# Working through a minibinder against a Micrococcaceae DNA-binding protein

The starting design is a 94-residue helical minibinder that lays its first and fourth helices, plus one loop, against a DNA-binding protein from Micrococcaceae.

Target sequence: MANIAEVLGRLTPEEVDELRGLGPQGHLPRHLVDALDRAAGGAGSGRGYYVANGNVNATGGPLLVLRSDVARWLAGA

Starting binder: SLLRETLINSFRINVAVFLGAPVSKVSEKEVEKKLGDDYSLESIRKLFHEVLGKAGKSADDADLALDNFKESLKVKSANNPELKALVDAYLKNN

Computed backbone of the complex, before any changes:
Amino acid sequence: MANIAEVLGRLTPEEVDELRGLGPQGHLPRHLVDALDRAAGGAGSGRGYYVANGNVNATGGPLLVLRSDVARWLAGA
Amino acid sequence: SLLRETLINSFRINVAVFLGAPVSKVSEKEVEKKLGDDYSLESIRKLFHEVLGKAGKSADDADLALDNFKESLKVKSANNPELKALVDAYLKNN
């Protein structure tokens, strides 16, 4: 498992600011899911940093939020 | 039951995340059949490995899916006191 600081360090400052602004309950837009995947190593690789919140979006896909440890790290950084 | 419905939905949603597919591609009835009366974390773990393994995903992916399943239950239940009590008891006893 890559550490949170290493993976989030591969995001742009703008992407980090967007994630921090969403907080622990904010729904991740597609471009931030894609950014986490890229930072973690490619498509689907970000699954250790975001998680389903138990609901589905309008197109039937999972609604995703930051994992709580990632959200706390961002808030403390 | 409320707990069982929540467990099935959390399982289906987390499989869908790992497959990159809509939740509708993960049949609720098939999950119910596979689990039967055994909704323990061990049974859920085995089912993640079976389903994701058949789709070519690694054992590590299935282990992460189980971790995310537990986190999803906590997130889903956070603002629902009845569900939170059920989820907390389930995670403690399984």

All structures and outcomes here are computed, so the verdicts reflect predicted interface quality with no experiment behind them.

On binder helix 1, Ile13 rests against target Gly54 and Pro62, Val17 against target Pro62, and Phe18 against target Arg47. In the following loop, binder Val23 touches target Val56 and Pro62 and shares a main-chain hydrogen bond with target Gly60.

Helix 4 supplies the more polar side. Binder Leu64 covers target Arg47 and Gly48, while binder Asn68 lies against target Val51 and hydrogen-bonds to target Arg67 and the Arg47 backbone. Binder Glu71, Ser72 and Lys76 hydrogen-bond to the target's Ser68, Ala52 backbone and Asn55, respectively, and binder Val75 meets target Asn53.

Every mutation is in the binder, and each variant is built on the best design so far, the incumbent.

## 1. Asp67Ser and Glu71Asp

What this pair does, basically, is boost predicted binding. Binder Asp67 only grazes target Arg67, whereas serine hydrogen-bonds to it. Shortening binder Glu71 to aspartate gives up target Val51 but keeps the hydrogen bond to target Ser68, adds one to its backbone, and brings the side chain against target Arg67 and Ser68. Short polar groups seem to suit this edge, though neither mutation can be credited alone. This variant becomes the incumbent.

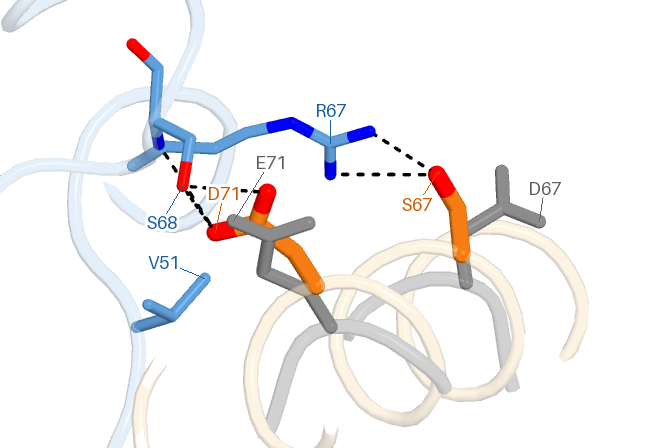
Glu71Asp and Asp67Ser, with old side chains in gray, new ones in orange, and target Val51, Arg67 and Ser68 in blue. Dashes in these pictures mark polar contacts in a single prediction; only those that persist from model to model count as bonds in the text.

## 2. Val17Leu and Ser72Val

If this variant is tested, it is expected to come out far behind the incumbent. It has no reliable bound arrangement, so only the old contacts offer clues. Valine lacks the hydroxyl with which binder Ser72 can reach the target's Ala52 backbone, and leucine may be too long for the spot beside target Pro62. Both mutations are dropped.

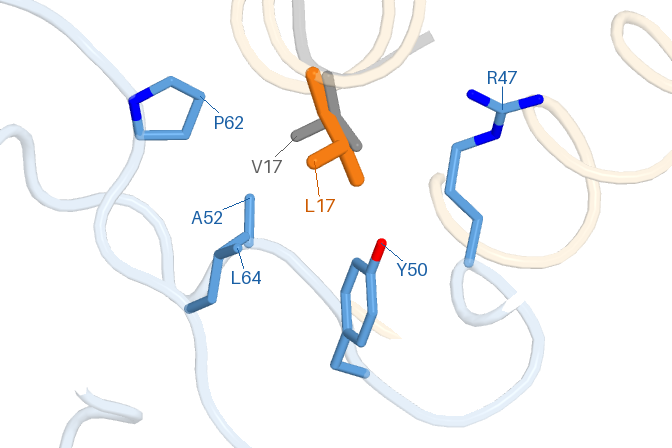
Val17Leu with target Arg47, Tyr50, Ala52, Pro62 and Leu64.

## 3. Pro22Ala and Lys76Ser

Here's what these mutations do to the binder: they sharply lower predicted affinity. In the incumbent, binder Lys76 lies along target Gly54 and hydrogen-bonds to target Asn55, a reach serine probably cannot match. Binder Pro22 only brushes target Gly60, but its ring may stiffen the loop. The variant cannot be placed with confidence, so either explanation remains open, and the incumbent stays.

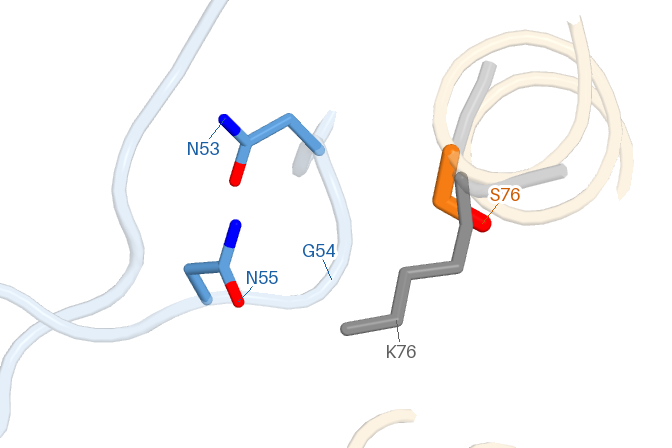
Lys76Ser, laid onto the earlier design's pose, with target Asn53, Gly54 and Asn55.

## 4. Lys74Leu

Scored against the target, Lys74Leu shows essentially no change in predicted affinity. Although the position is on helix 4, neither lysine nor leucine makes lasting contact with the target, so the added hydrophobic surface presumably has nothing to bury against. Lysine is retained.

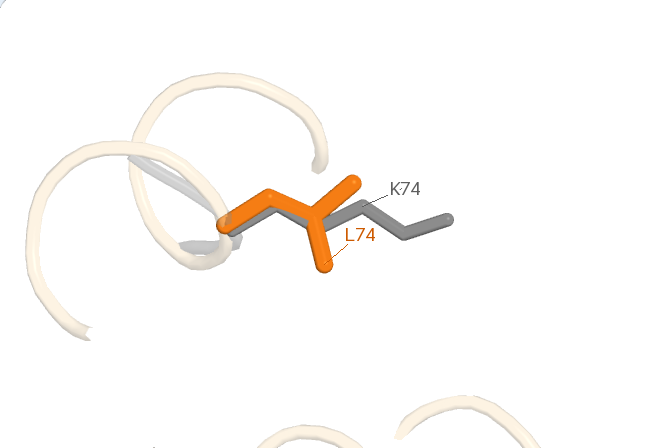
Lys74Leu, with no target residue close enough to draw.

## 5. Pro22Leu and Ser67Tyr

Taken together, these mutations are predicted to leave the binder holding far less tightly than the incumbent. No dependable pose emerges. Tyrosine carries its hydroxyl much farther out than binder Ser67 does, probably too far to preserve the hydrogen bond to target Arg67. Losing the loop proline could also matter, but that change is not isolated. Neither is kept.

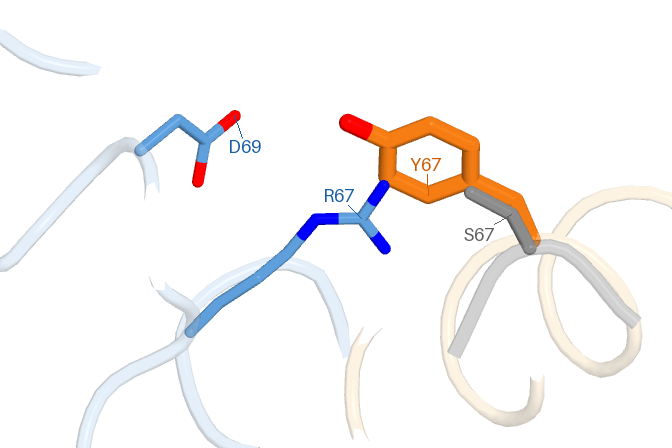
Ser67Tyr, laid onto the earlier design's pose, with target Arg67 and Asp69.

## 6. Ala85Lys

The computed binding verdict on Ala85Lys: about steady. This position is on binder helix 5 and has no consistent target contact with either side chain. The new positive charge apparently finds no partner across the interface, and the incumbent keeps its alanine.

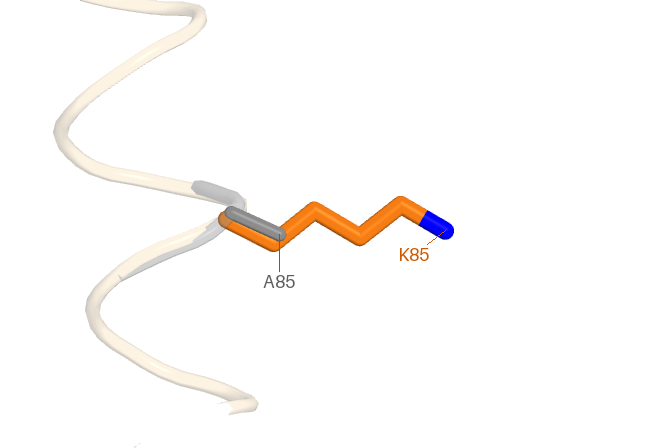
Ala85Lys, with no target residue near enough to show.

## 7. Val17Ile and Asp71Glu

What this pair does, in the prediction, is reduce binding. Binder Ile17 keeps target Pro62 and adds target Ala52. Glutamate at binder position 71 returns to target Val51 and still hydrogen-bonds to target Ser68, but forfeits aspartate's backbone bond and close fit against target Arg67 and Ser68.

Elsewhere, binder Ile13 and Val23 both lose target Pro62, and Val23 loses its main-chain bond to target Gly60. The larger side chains may nudge the binder out of register. Neither goes forward.

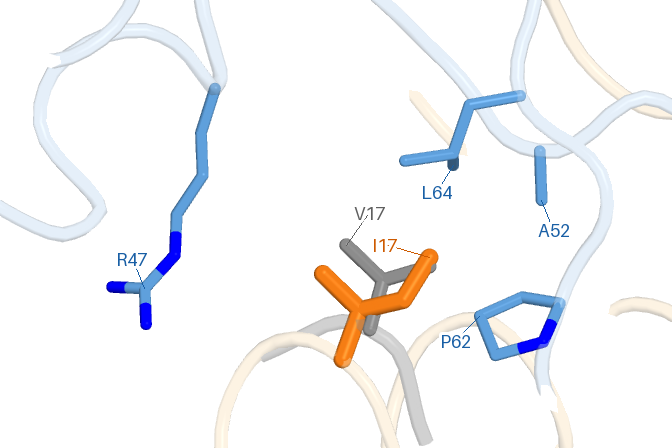
Val17Ile with target Arg47, Ala52, Pro62 and Leu64.

## 8. Asn68Met

If Asn68Met is tested, the prediction is that it trails the incumbent by a wide margin. The amide of binder Asn68 can both donate and accept hydrogen bonds, which suits a site between the target's Arg47 backbone and Arg67. Methionine might still cover target Val51 but cannot reproduce that bridge, a likely reason the variant finds no convincing placement. Asparagine stays.

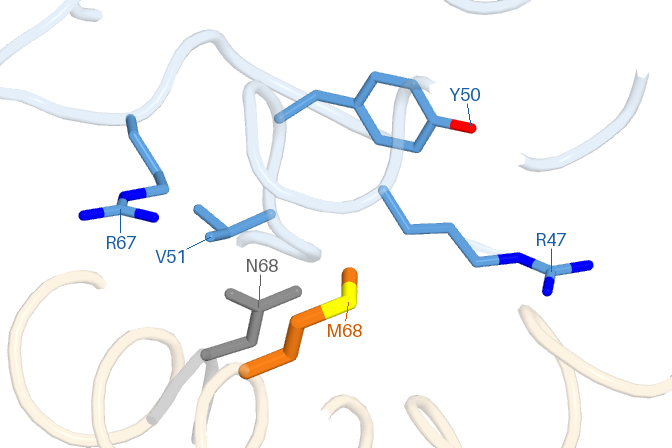
Asn68Met with target Arg47, Tyr50, Val51 and Arg67.

## 9. Leu64Tyr

Here's what Leu64Tyr does to this binder: it greatly lowers modelled affinity. Binder Leu64 fits against target Arg47 and Gly48, where glycine's lack of a side chain allows a close approach to the backbone. A long, rigid aromatic group may not fit there, although the variant's pose is too uncertain to confirm a clash. Leucine is retained.

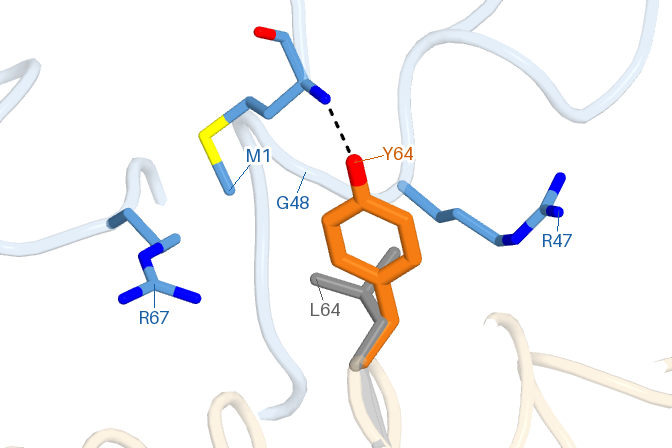
Leu64Tyr with target Met1, Arg47, Gly48 and Arg67.

## 10. Lys25Pro and Asn80Lys

This variant, scored against the target, shows a gain in predicted affinity. Both positions lie in binder loops, and neither holds a target contact before or after. The differences appear elsewhere: binder Ile13 picks up target Asn55 and Val56, while binder Val23 leaves target Pro62 and trades its hydrogen bond with target Gly60 for simple packing.

Proline may help set the loop's shape, but the contacts do not clearly explain the gain or say which mutation supplies it. Both enter the new incumbent.

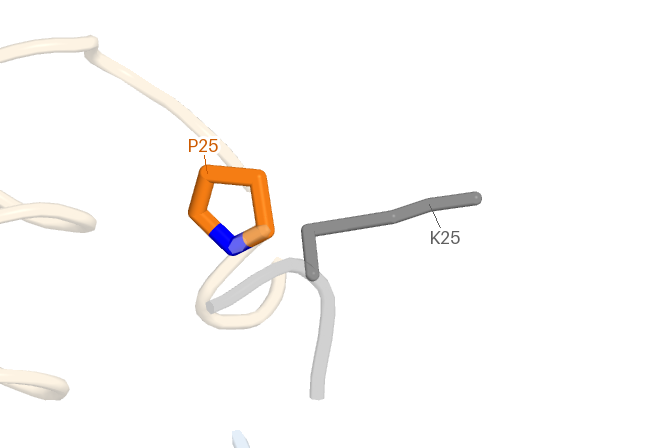
Lys25Pro, with no target residue within drawing range.

## 11. Val17Gln and Ala78Leu

Taken as a pair, these mutations are expected to give much weaker binding than the incumbent's. At this stage binder Val17 sits against target Pro62, and its backbone hydrogen-bonds to target Arg47. Glutamine merely skims target Arg47, Tyr50, Pro62 and Leu64, and binder Ile13 loses target Gly54, Asn55 and Val56.

On helix 4, binder Leu78 makes fuller contact with target Gln25 than alanine does. A flexible polar group in the nonpolar patch at target Pro62 plausibly costs more than that contact returns. The incumbent stands.

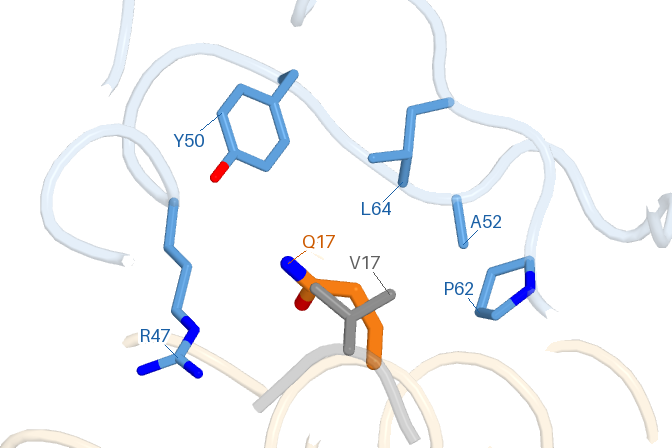
Val17Gln with target Arg47, Tyr50, Ala52, Pro62 and Leu64.

## 12. Leu64Asp and Ser67Gln

The predicted binding verdict with both in place: much worse. Aspartate near target Arg47 might look like a salt bridge in waiting, but it removes the nonpolar surface that binder Leu64 presents to target Arg47 and Gly48. Glutamine may also overshoot serine's hydrogen bond to target Arg67. With no trustworthy pose these remain inferences, and both mutations are discarded.

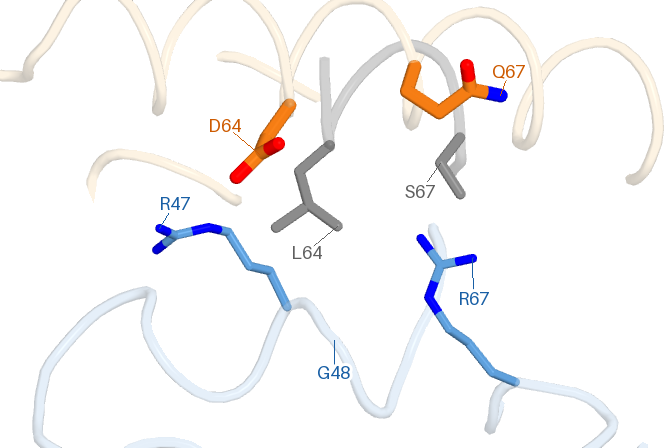
Leu64Asp and Ser67Gln with target Arg47, Gly48 and Arg67.

## 13. Ile13Asn and Lys76Thr

What these mutations do, basically, is cut predicted binding severely. Binder Ile13 spans target Ala52, Gly54, Asn55, Val56 and Pro62, of which asparagine keeps only Pro62. Binder Thr76 hydrogen-bonds to the target's Asn53 backbone but loses lysine's bonds to target Gly54 and Asn55.

Around target Arg47, binder Asp61 gains a salt bridge and binder Lys57's like charge is no longer close, though binder Val17's backbone bond disappears. The friendlier charges apparently cannot make up for a looser grip on the target loop. The incumbent is unchanged.

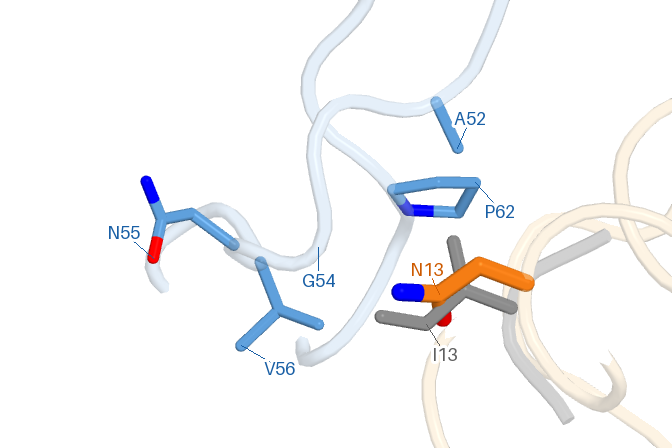
Ile13Asn with target Ala52, Gly54, Asn55, Val56 and Pro62.

## 14. Ser10Asn

If Ser10Asn is tested, it is expected to finish behind the incumbent. Binder Ser10, on helix 1, lightly touches target Gly54, and asparagine makes no lasting contact. Binder Ile13 also loses target Asn55 and Val56, while binder Ser72 exchanges its bond to the target's Ala52 backbone for contact with target Val51. That suggests a shift in how the binder sits, and the mutation is dropped.

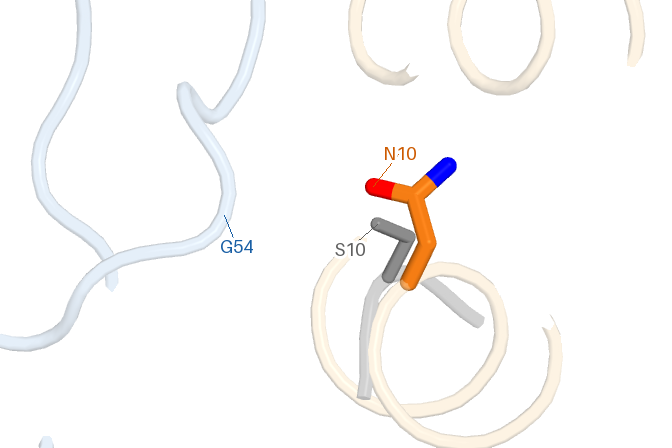
Ser10Asn with target Gly54.

## 15. Asn68Asp and Val75Asn

Here's what this pair does to the binder: it lowers computed affinity steeply. Aspartate has nearly the shape of binder Asn68 but cannot donate a hydrogen bond to the target's backbone at Arg47 or Tyr50, both of which the incumbent reaches. Val75Asn puts a polar amide where valine nestles against target Asn53 and Val65. Either could explain why no reliable complex is found, and neither is kept.

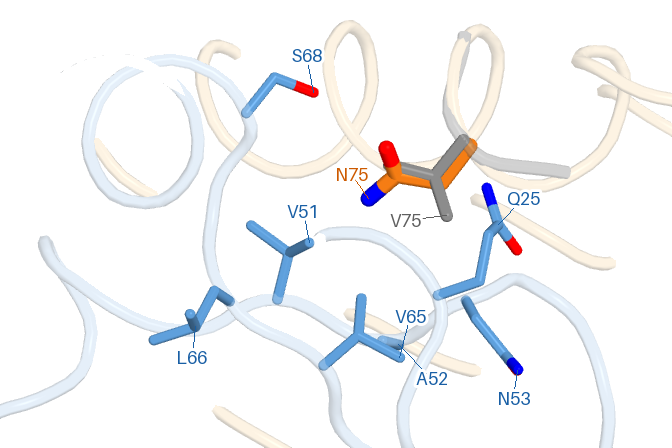
Val75Asn, laid onto the earlier design's pose, with target Gln25, Val51, Ala52, Asn53, Val65, Leu66 and Ser68.

## 16. Ser10Ile

Ser10Ile, scored against the target, gives a gain in predicted affinity. The isoleucine itself only brushes target Asn53 and Gly54, but neighbouring binder Asn9 gains a hydrogen bond to the target's Gly54 backbone. Binder Lys76 lets go of that glycine and settles against target Asn53, and binder Ile13 loses target Asn55.

The benefit looks indirect. Since asparagine at this position fares worse than serine, nonpolar character or shape probably matters more than added size. This variant becomes the incumbent.

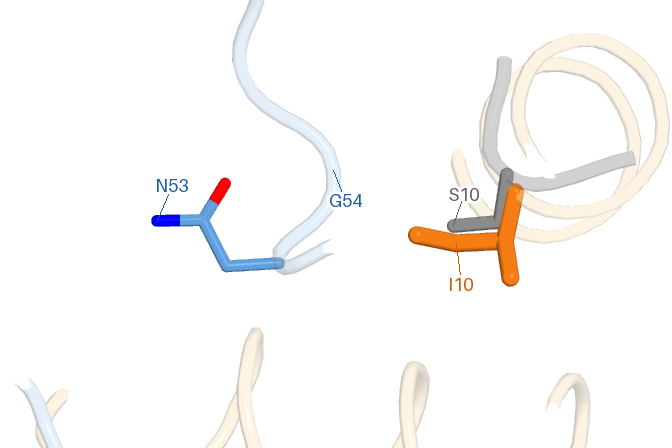
Ser10Ile with target Asn53 and Gly54.

## 17. Asn68His and Ala78Tyr

Taken as a whole, this variant is predicted to bind far less tightly than the incumbent. Binder His68 keeps target Val51 and the bond to the target's Arg47 backbone, and leans on that arginine, but no longer hydrogen-bonds to target Arg67. Binder Tyr78 loses alanine's faint touch on target Gln25.

Binder Asp71 gains a salt bridge to target Arg67, and binder Ile10 closes onto target Gly54. However, binder Asn9, Ile13 and Leu64 lose target Gly54, Ala52 and Gly48, respectively. The histidine ring may be a poor stand-in for the amide, though tyrosine could contribute. Both are dropped.

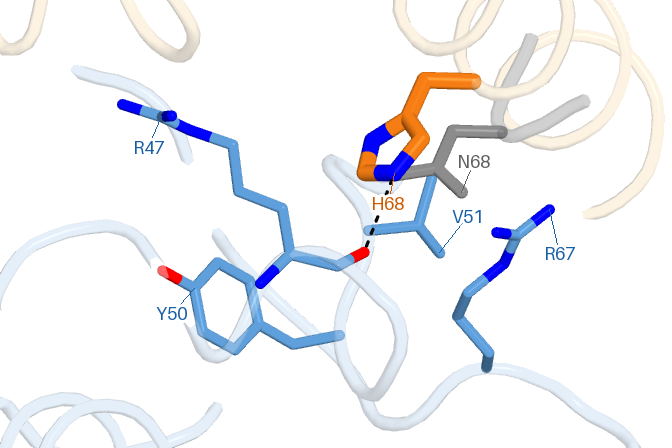
Asn68His with target Arg47, Tyr50, Val51 and Arg67.

## 18. Ile13Phe and Asp71Tyr

The modelled binding verdict on this pair: greatly worsened. Phenylalanine may crowd the space binder Ile13 fills among target Ala52, Gly54 and Pro62, while tyrosine removes the compact carboxylate that engages target Ser68. The variant has no well-defined placement to help separate these possibilities, and the incumbent remains.

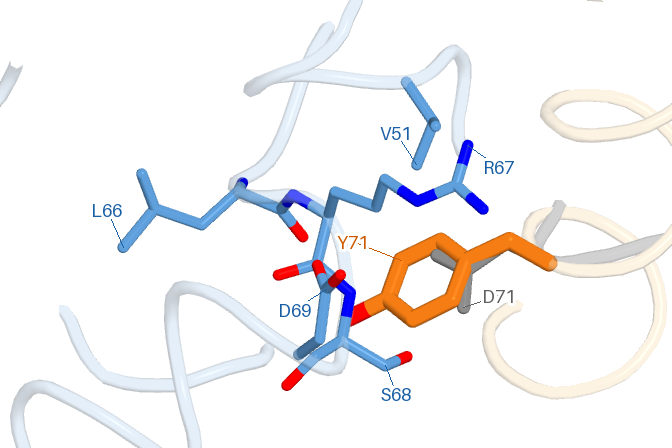
Asp71Tyr, laid onto the earlier design's pose, with target Val51, Leu66, Arg67, Ser68 and Asp69.

## The resulting design and what the target wants

The best design overall is variant 16, carrying Ser10Ile, Lys25Pro, Asp67Ser, Glu71Asp and Asn80Lys. Its interface is confidently modelled, and its predicted binding is far better than the starting design's.

Final binder: SLLRETLINIFRINVAVFLGAPVSPVSEKEVEKKLGDDYSLESIRKLFHEVLGKAGKSADDADLALSNFKDSLKVKSANKPELKALVDAYLKNN

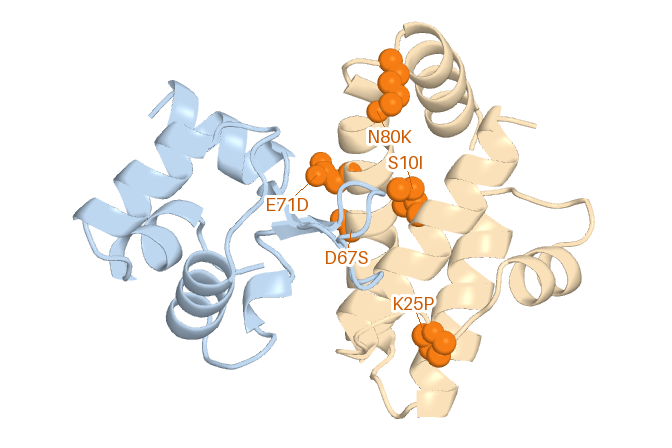
The whole final complex, with the target pale blue, the binder pale orange, and side chains that differ from the start as orange spheres.

The predictions favor moderately sized aliphatic side chains at the packing sites: binder Ile13 and Val17 around target Pro62, Leu64 over target Arg47 and Gly48, and Val75 against target Asn53 and Val65. Isoleucine is also preferred at binder position 10, seemingly through its effect on neighbours such as Asn9.

Along helix 4, they favor polar groups of matching reach. Binder Asn68 bridges the target's Arg47 backbone and Arg67, binder Ser67 and Asp71 engage target Arg67 and Ser68, binder Ser72 meets the target's Ala52 backbone, and the long binder Lys76 reaches target Asn55.

They disfavor aromatic or polar replacements at the aliphatic sites, and bulkier groups in place of the short hydrogen-bonding residues. That evidence is cleanest at binder positions 64 and 68, where single mutations cause large predicted losses, while most other losses come from pairs. Away from the interface, the changes at binder positions 74 and 85 make little difference, whereas Pro25 and Lys80 are favored together. Above all, the predictions favor preserving the existing packing and hydrogen-bond network over trading it for a new salt bridge.